The target is the uncharacterized 9.2 kDa protein from the Gp55-nrdG intergenic region of phage T4: MNPESKLSQRIAEERAKFFQNMKHNGIEDEVFLNWFWNNKYAACEGALSLSVAMMYEGWKGAKKFSLRASAFLDNKILT

The starting design is a 78-residue minibinder: MSLAEFLFTLSDEEIQELINFFEDSFKKKDISEEKIREVFVKVDPKAEPFIKEIAAAPRKVYFFLIGIRDLRKFLRNS

This is the structural model for those sequences.
Amino acid sequence: MNPESKLSQRIAEERAKFFQNMKHNGIEDEVFLNWFWNNKYAACEGALSLSVAMMYEGWKGAKKFSLRASAFLDNKILT
Amino acid sequence: MSLAEFLFTLSDEEIQELINFFEDSFKKKDISEEKIREVFVKVDPKAEPFIKEIAAAPRKVYFFLIGIRDLRKFLRNS
């Protein structure tokens, strides 16, 4: 087994663990979880529970607010 | 209006200005209610009712703002 295959397997296992833990804690939005894994996970590893929860609340709320505003504004982002 | 609802009304530029404030303040370890009031009310005077709530949990507000900013970036790029 080459070292690159072993590293890729370890990364995939860690990702699966993260997703499972998040779903256990009620964070099931796969778009958000993919984004957090790809963009925030490494920087937030030492404080995951606070950072992921509050980022998720901001993400969710902005999505709901954006959808309402988009219906209002038709063809613009929120401004 | 709740703090969350107020924050959702802010522009991308205003959100980023607040994020920058928190990151600088955490780095310098000099965050205070008065500094929070100064930056938030400058961004939008409607922030005044929420200053104490923000000051009580600044890291929570910081992470919340990052969630807003990056969802908006995600939507622009999708």
């Amino acid at each position: 087994m080459n070292p690159e295959s072993k590293l890729s397997q370890r990364i995939a296992e860690e990702r699966a663990k993260f997703f499972q833990n998040m779903k256990h804690n009620g964070i099931e939005d796969e778009v958000f979880l993919n984004w957090f894994w790809n963009n925030k996970y490494a920087a937030c590893e030492g404080a995951l529970s606070l950072s992921v929860a509050m980022m998720y609340e901001g993400w969710k709320g902005a999505k709901k607010f954006s959808l309402r505003a988009s219906a209002f504004l038709d063809n613009k982002i929120l401004t | 209006m709740s703090l969350a609802e107020f924050l959702f009304t802010l522009s991308d530029e205003e959100i980023q200005e607040l994020i920058n404030f928190f990151e600088d303040s955490f780095k310098k370890k000099d965050i205070s209610e008065e500094k929070i009031r100064e930056v938030f009310v400058k961004v939008d005077p409607k922030a005044e009712p929420f200053i104490k709530e923000i000051a009580a949990a600044p890291r929570k507000v910081y992470f919340f703002l990052i969630g807003i900013r990056d969802l908006r970036k995600f939507l622009r790029n999708s």

The site is helical and largely nonpolar. Target L50, M54 and M55 lead toward G58, G61 and A62, a stretch of small residues bordered by W59 and F65, while W35 and K40 offer a ring and a charge. The binder meets this surface with its fifth helix and part of its first. All structures and binding effects here are computed, not measured in a laboratory. Each mutant is compared with the parent sequence, meaning the best design so far.

## Positions 8, 31 and 68

The binder changes F to V at position 8, I to L at 31 and I to V at 68. F8 touches target G61, A62 and F65, I68 touches target G58 and A62, and I31 lies in a loop without steady contact. Is this mutant predicted to be a stronger or weaker binder?

Stronger, and it becomes the parent sequence. V8 gives up target A62, V68 keeps the same partners, and L31 stays out of contact. Compact side chains may let the helices settle closer, though no mutation can be credited individually.

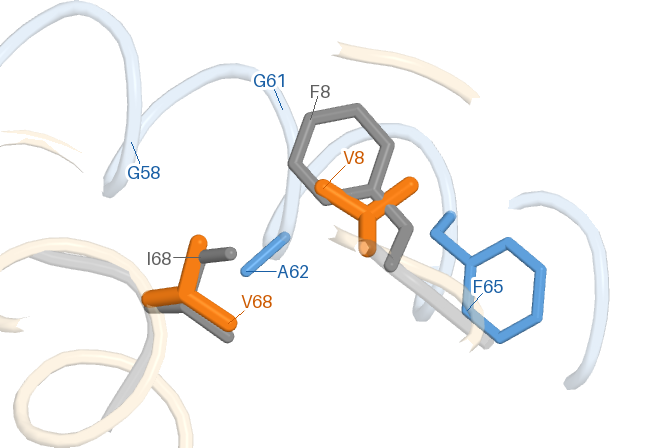
F to V at 8 and I to V at 68, with old side chains gray, new ones orange, and target G58, G61, A62 and F65 blue. Here and below, any dashes link polar atoms that lie close in one sampled model; the text counts only contacts that most of the models share.

## Positions 8, 63 and 67

Next come V to L at position 8, F to V at 63 and G to F at 67. V8 meets target G61 and F65, F63 covers target L50, S51, M54 and M55, and G67 grazes target M55, G58 and W59. How does this mutant bind in the model?

Far more weakly than the parent sequence, with no reliable placement. A ring at 67 may crowd the interface while valine at 63 leaves a gap.

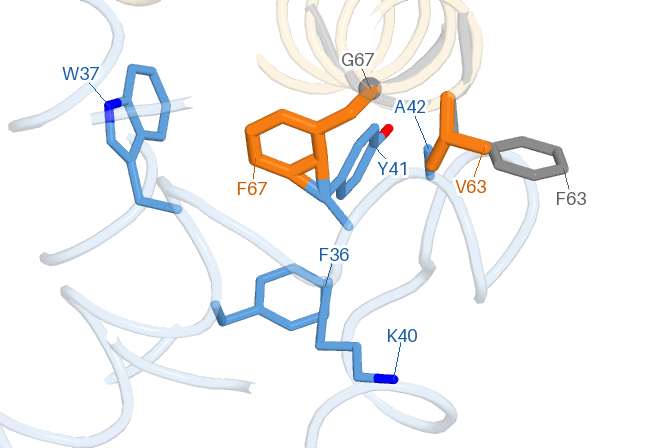
G to F at 67 and F to V at 63, with the parent overlaid on the mutant near target F36, W37, K40 and Y41.

## Serine at 63

Binder F63 rests against target L50, S51, M54 and M55. What should we expect from F to S at position 63 alone?

Binding is likely to be severely impaired, and no dependable complex emerges. Small, polar serine presumably cannot cover the leucine and methionines as a ring does.

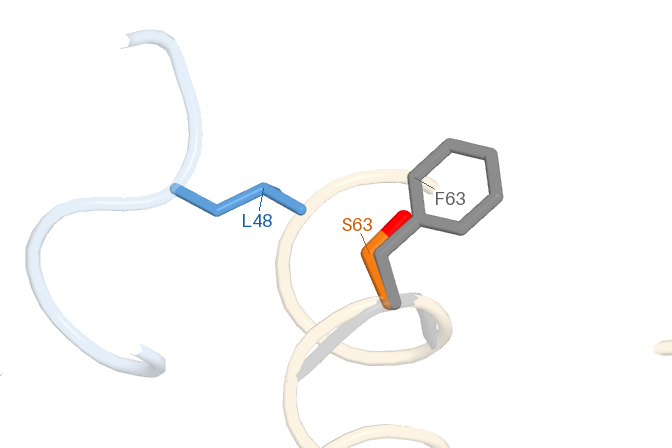
F to S at 63, with the parent overlaid on the mutant and target L48 shown.

## Tyrosine at 8

Binder V8 sits against target G61 and F65. Would V to Y at position 8 be worth keeping?

No, predicted binding declines sharply and the binder's placement becomes uncertain. Phenylalanine fits here in the starting design, so the trouble may be tyrosine's added hydroxyl, which needs both room and a polar partner.

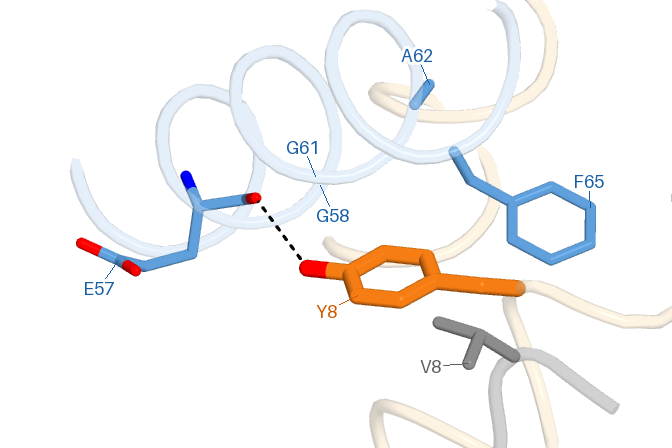
V to Y at 8 beside target E57, G58, G61, A62 and F65.

## Valine at 63

F to V at position 63 keeps the side chain nonpolar but removes the ring lying on target L50, S51, M54 and M55. What does that do to predicted affinity?

It reduces it greatly, leaving no trustworthy arrangement. Being hydrophobic is apparently insufficient, and this patch seems to need a ring's breadth.

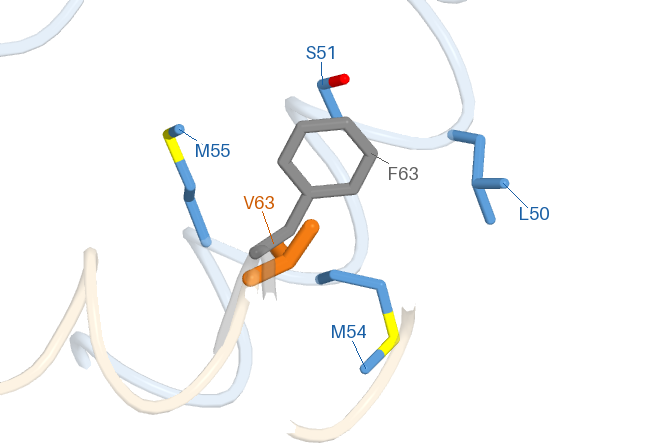
F to V at 63 beside target L50, S51, M54 and M55.

## Positions 8, 9 and 24

This mutant carries V to N at position 8, T to K at 9 and D to E at 24. V8 and T9 share target F65, V8 also meets target G61, and D24, in the second helix, has no steady partner. Is computed binding increased, decreased or unchanged?

Greatly decreased, with no convincing docking. Polar asparagine may suit the nonpolar surface poorly, although the other mutations could contribute.

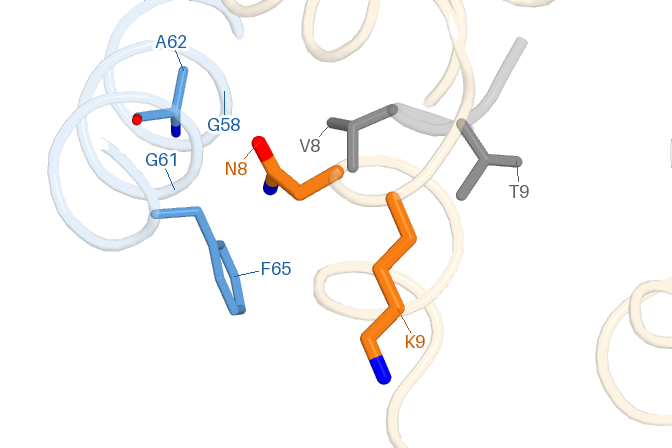
V to N at 8 and T to K at 9 near target G61, A62 and F65.

## Alanine at 71

Binder L71 reaches from the fifth helix to target W59, A62 and K63. Does L to A at position 71 give a stronger or weaker predicted binder?

A stronger one, which is carried forward. A71 touches only target W59, so added contact cannot explain the gain. Perhaps a methyl group fits more comfortably beside the bulky tryptophan.

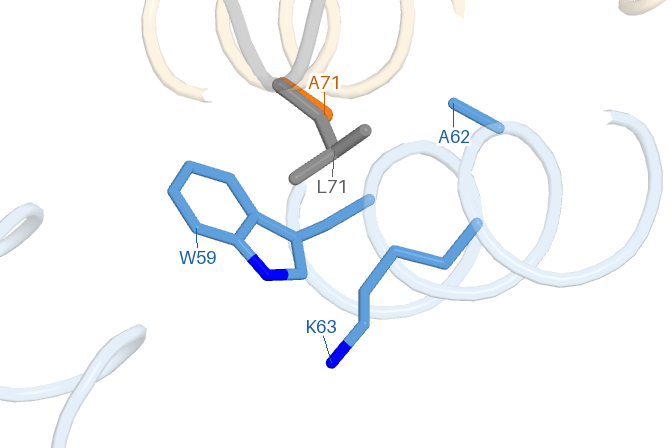
L to A at 71 beside target W59, A62 and K63.

## Positions 8, 9 and 71

Consider V to F at position 8, T to S at 9 and A to V at 71. V8 contacts target G61 and F65, T9 brushes that same F65, and A71 meets target W59. How does modelled binding compare with the parent sequence?

It is weaker. F8 regains target A62, S9 has no steady contact, and V71 stays on target W59. Binder E5 picks up target F65 and a salt bridge to target R68, and binder F74 reaches target W35. Extra bulk at 8 or 71 may outweigh these additions.

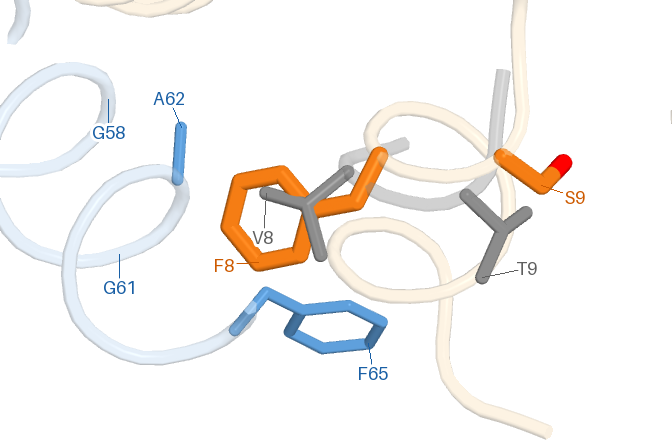
V to F at 8 and T to S at 9 near target G61, A62 and F65.

## Positions 8, 64 and 74

Now take V to N at position 8, F to V at 64 and F to I at 74. V8 touches target G61 and F65, F64 spans target M54, E57 and G58, and F74 meets target V31 and W59. What is the expected outcome?

Binding is likely much impaired. N8 hydrogen-bonds to the backbone of target A62 but leaves F65, V64 retains only target M54, and I74 trades target V31 for W35. Lost aromatic packing plausibly costs more than is gained, even with a new salt bridge from binder E5 to target K64.

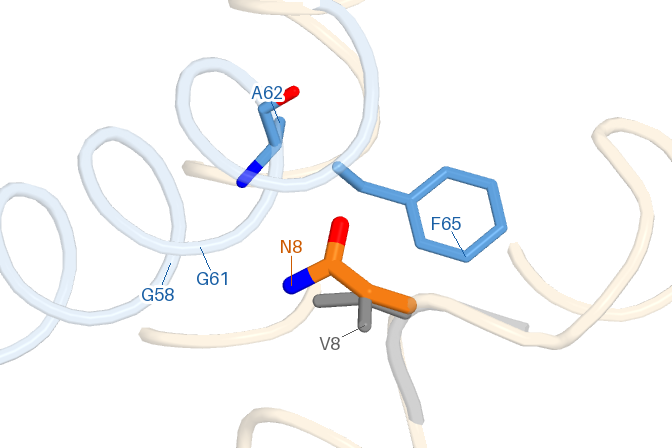
V to N at 8 beside target G58, G61, A62 and F65.

## Tyrosine at 63

F to Y at position 63 adds a hydroxyl to the ring covering target L50, S51, M54 and M55. Is it worth adopting?

Yes, predicted binding improves slightly, and Y63 joins the parent sequence. Its partners are the same, so the ring's packing seems preserved, but the contacts do not explain the small gain.

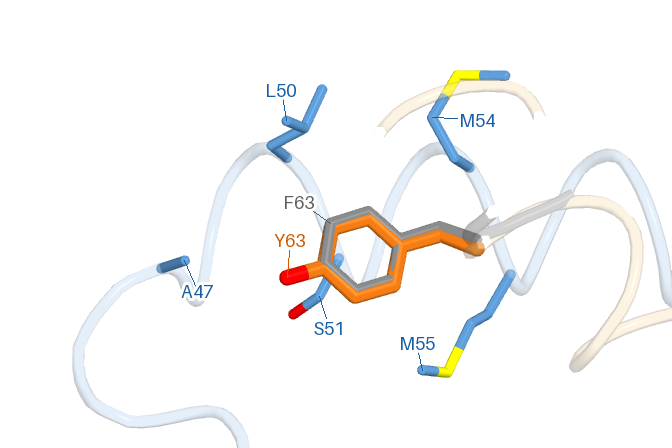
F to Y at 63 among target A47, L50, S51, M54 and M55.

## Positions 9, 46 and 68

The mutations are T to K at position 9, K to L at 46 and V to I at 68. T9 grazes target F65, K46 in the fourth helix has no steady contact, and V68 rests on target G58. What happens to predicted affinity?

It falls. K9 lies against target F65, I68 keeps target G58, L46 remains unengaged, and binder L75 settles on target K63. The larger isoleucine may hold the helices apart, though its effect is not isolated.

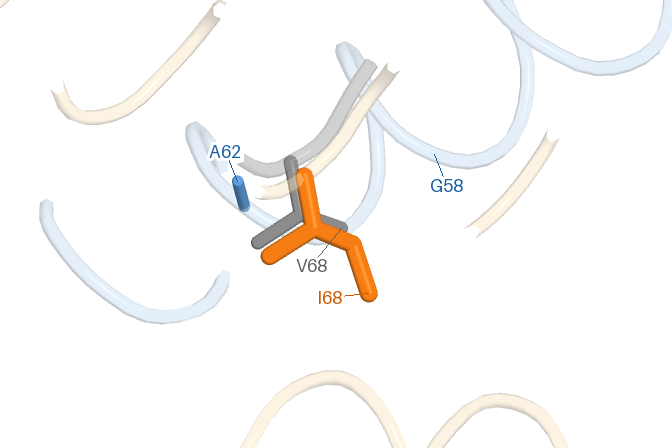
V to I at 68 beside target G58 and A62.

## Phenylalanine at 60

Binder K60, in the fifth helix, lies along target L50 and M54. With K to F at position 60, is computed binding increased, decreased or unchanged?

Heavily decreased, and the binder cannot be placed with confidence. Lysine's flexible chain may supply nonpolar contact while its charged tip stays in water, which a rigid ring cannot imitate.

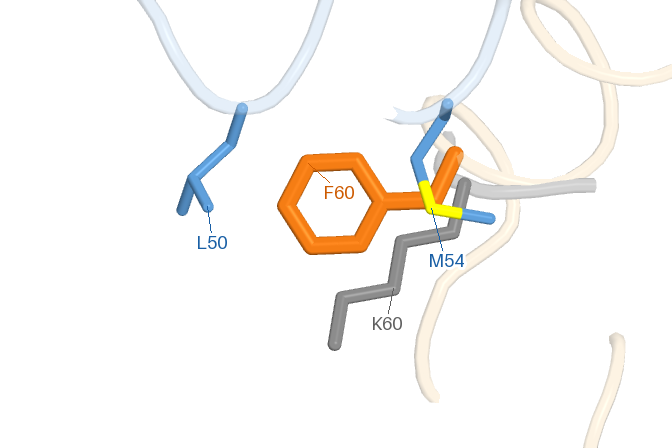
K to F at 60 beside target L50 and M54.

## Positions 9, 68 and 72

Here we have T to Y at position 9, V to L at 68 and R to F at 72. V68 sits on target G58, while T9 and R72 only skim target F65 and A62, respectively. Is the mutant predicted to be stronger or weaker?

Probably weaker, so the parent sequence stays. Y9 meets target F65, L68 adds target A62, F72 touches both, and binder L75 engages target K63. Bulk at 68 could again be offsetting the extra contact.

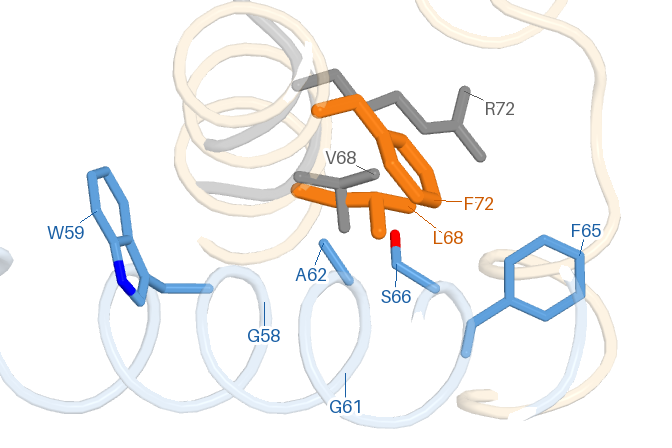
V to L at 68 and R to F at 72 near target G58, A62 and F65.

## Positions 8, 9 and 60

This mutant combines V to F at position 8, T to V at 9 and K to V at 60. V8 touches target G61 and F65, T9 brushes the latter, and K60 spans target L50 and M54. How does it bind in the model?

Much more weakly. F8 keeps the same partners, V9 reaches target F65, F72 and K76, and binder E14, D44 and K46 form polar links to the target's tail. However, V60 loses target L50 and binder Y63 loses target M54, suggesting that peripheral gains cannot repay a disturbed central patch.

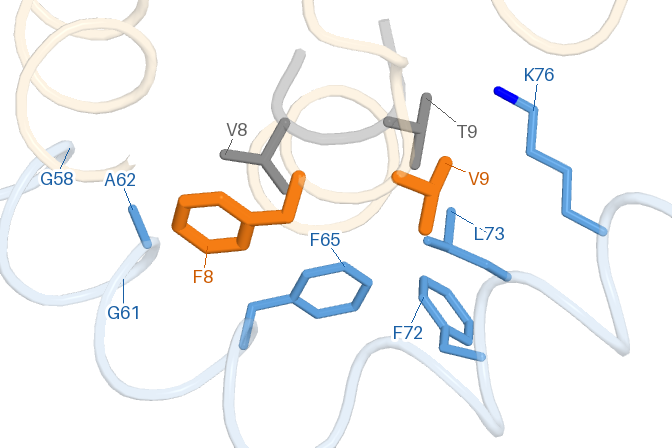
V to F at 8 and T to V at 9 near target G61, F65, F72 and K76.

## Positions 9, 72 and 75

Take T to K at position 9, R to F at 72 and L to M at 75. The old residues make only glancing contact with target F65, A62 and K63, respectively. What outcome should we expect?

Binding is likely improved, and all three mutations are kept. K9 lies on target F65, F72 on target A62 and F65, and M75 on target A62, K63 and S66. Together they may fill out a loose edge. K9 and F72 also occur in less favored mutants that enlarge position 68, so context seems to matter.

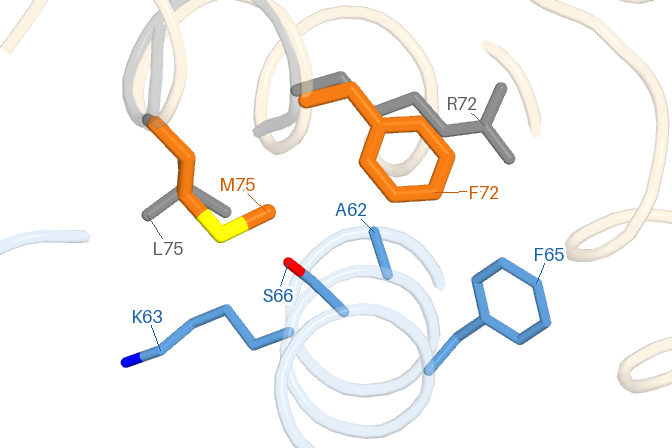
L to M at 75 and R to F at 72 beside target A62, K63, F65 and S66.

## Tryptophan at 70

Binder D70 touches target W35 and forms a salt bridge with target K40. Would D to W at position 70 be worth keeping?

No, predicted binding drops steeply. W70 still meets target W35, but the salt bridge is gone, which is the likeliest cause. Other contacts shift too, with binder K9 approaching the like-charged target R68 and binder M75 leaving target A62.

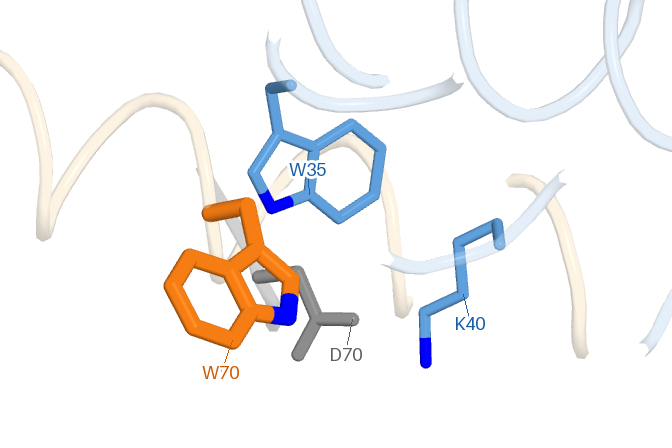
D to W at 70 beside target W35 and K40.

## What the predictions favor

The best design is the mutant of positions 9, 72 and 75, which also inherits V8, L31, Y63, V68 and A71. It has a confidently modelled interface and is predicted to bind far better than the start. Its sequence is: MSLAEFLVKLSDEEIQELINFFEDSFKKKDLSEEKIREVFVKVDPKAEPFIKEIAAAPRKVYYFLIGVRDAFKFMRNS

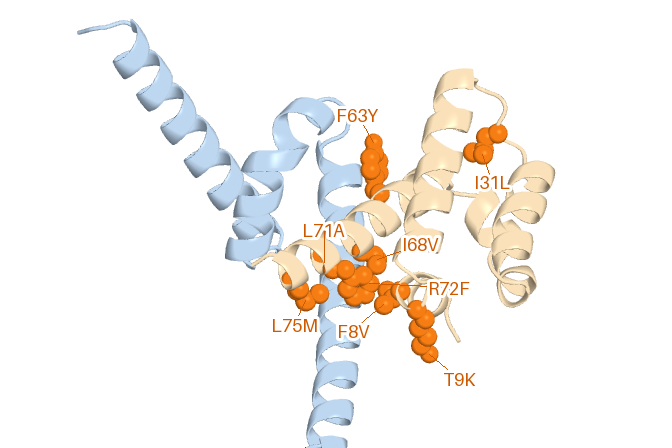
The final complex, with the target pale blue, the binder pale orange and side chains that differ from the start as orange spheres.

The predictions favor an interface carried by the binder's fifth helix, with an aromatic ring at 63 over target L50, M54 and M55, and tyrosine slightly ahead of phenylalanine. They also favor a flexible lysine at 60, alanine at 71 against target W59, and aspartate at 70 opposite target K40. Combined mutations give less direct support for compact valines at 8 and 68 facing the target's glycines, phenylalanines at 64 and 74, and binder K9, F72 and M75 around target A62 to S66.

They discourage removing the ring at 63, placing tyrosine at 8 or phenylalanine at 60, and trading the charge at 70 for bulk. Enlarging 67 or 68 also looks risky. On this target, a close fit appears to matter more than touching additional residues.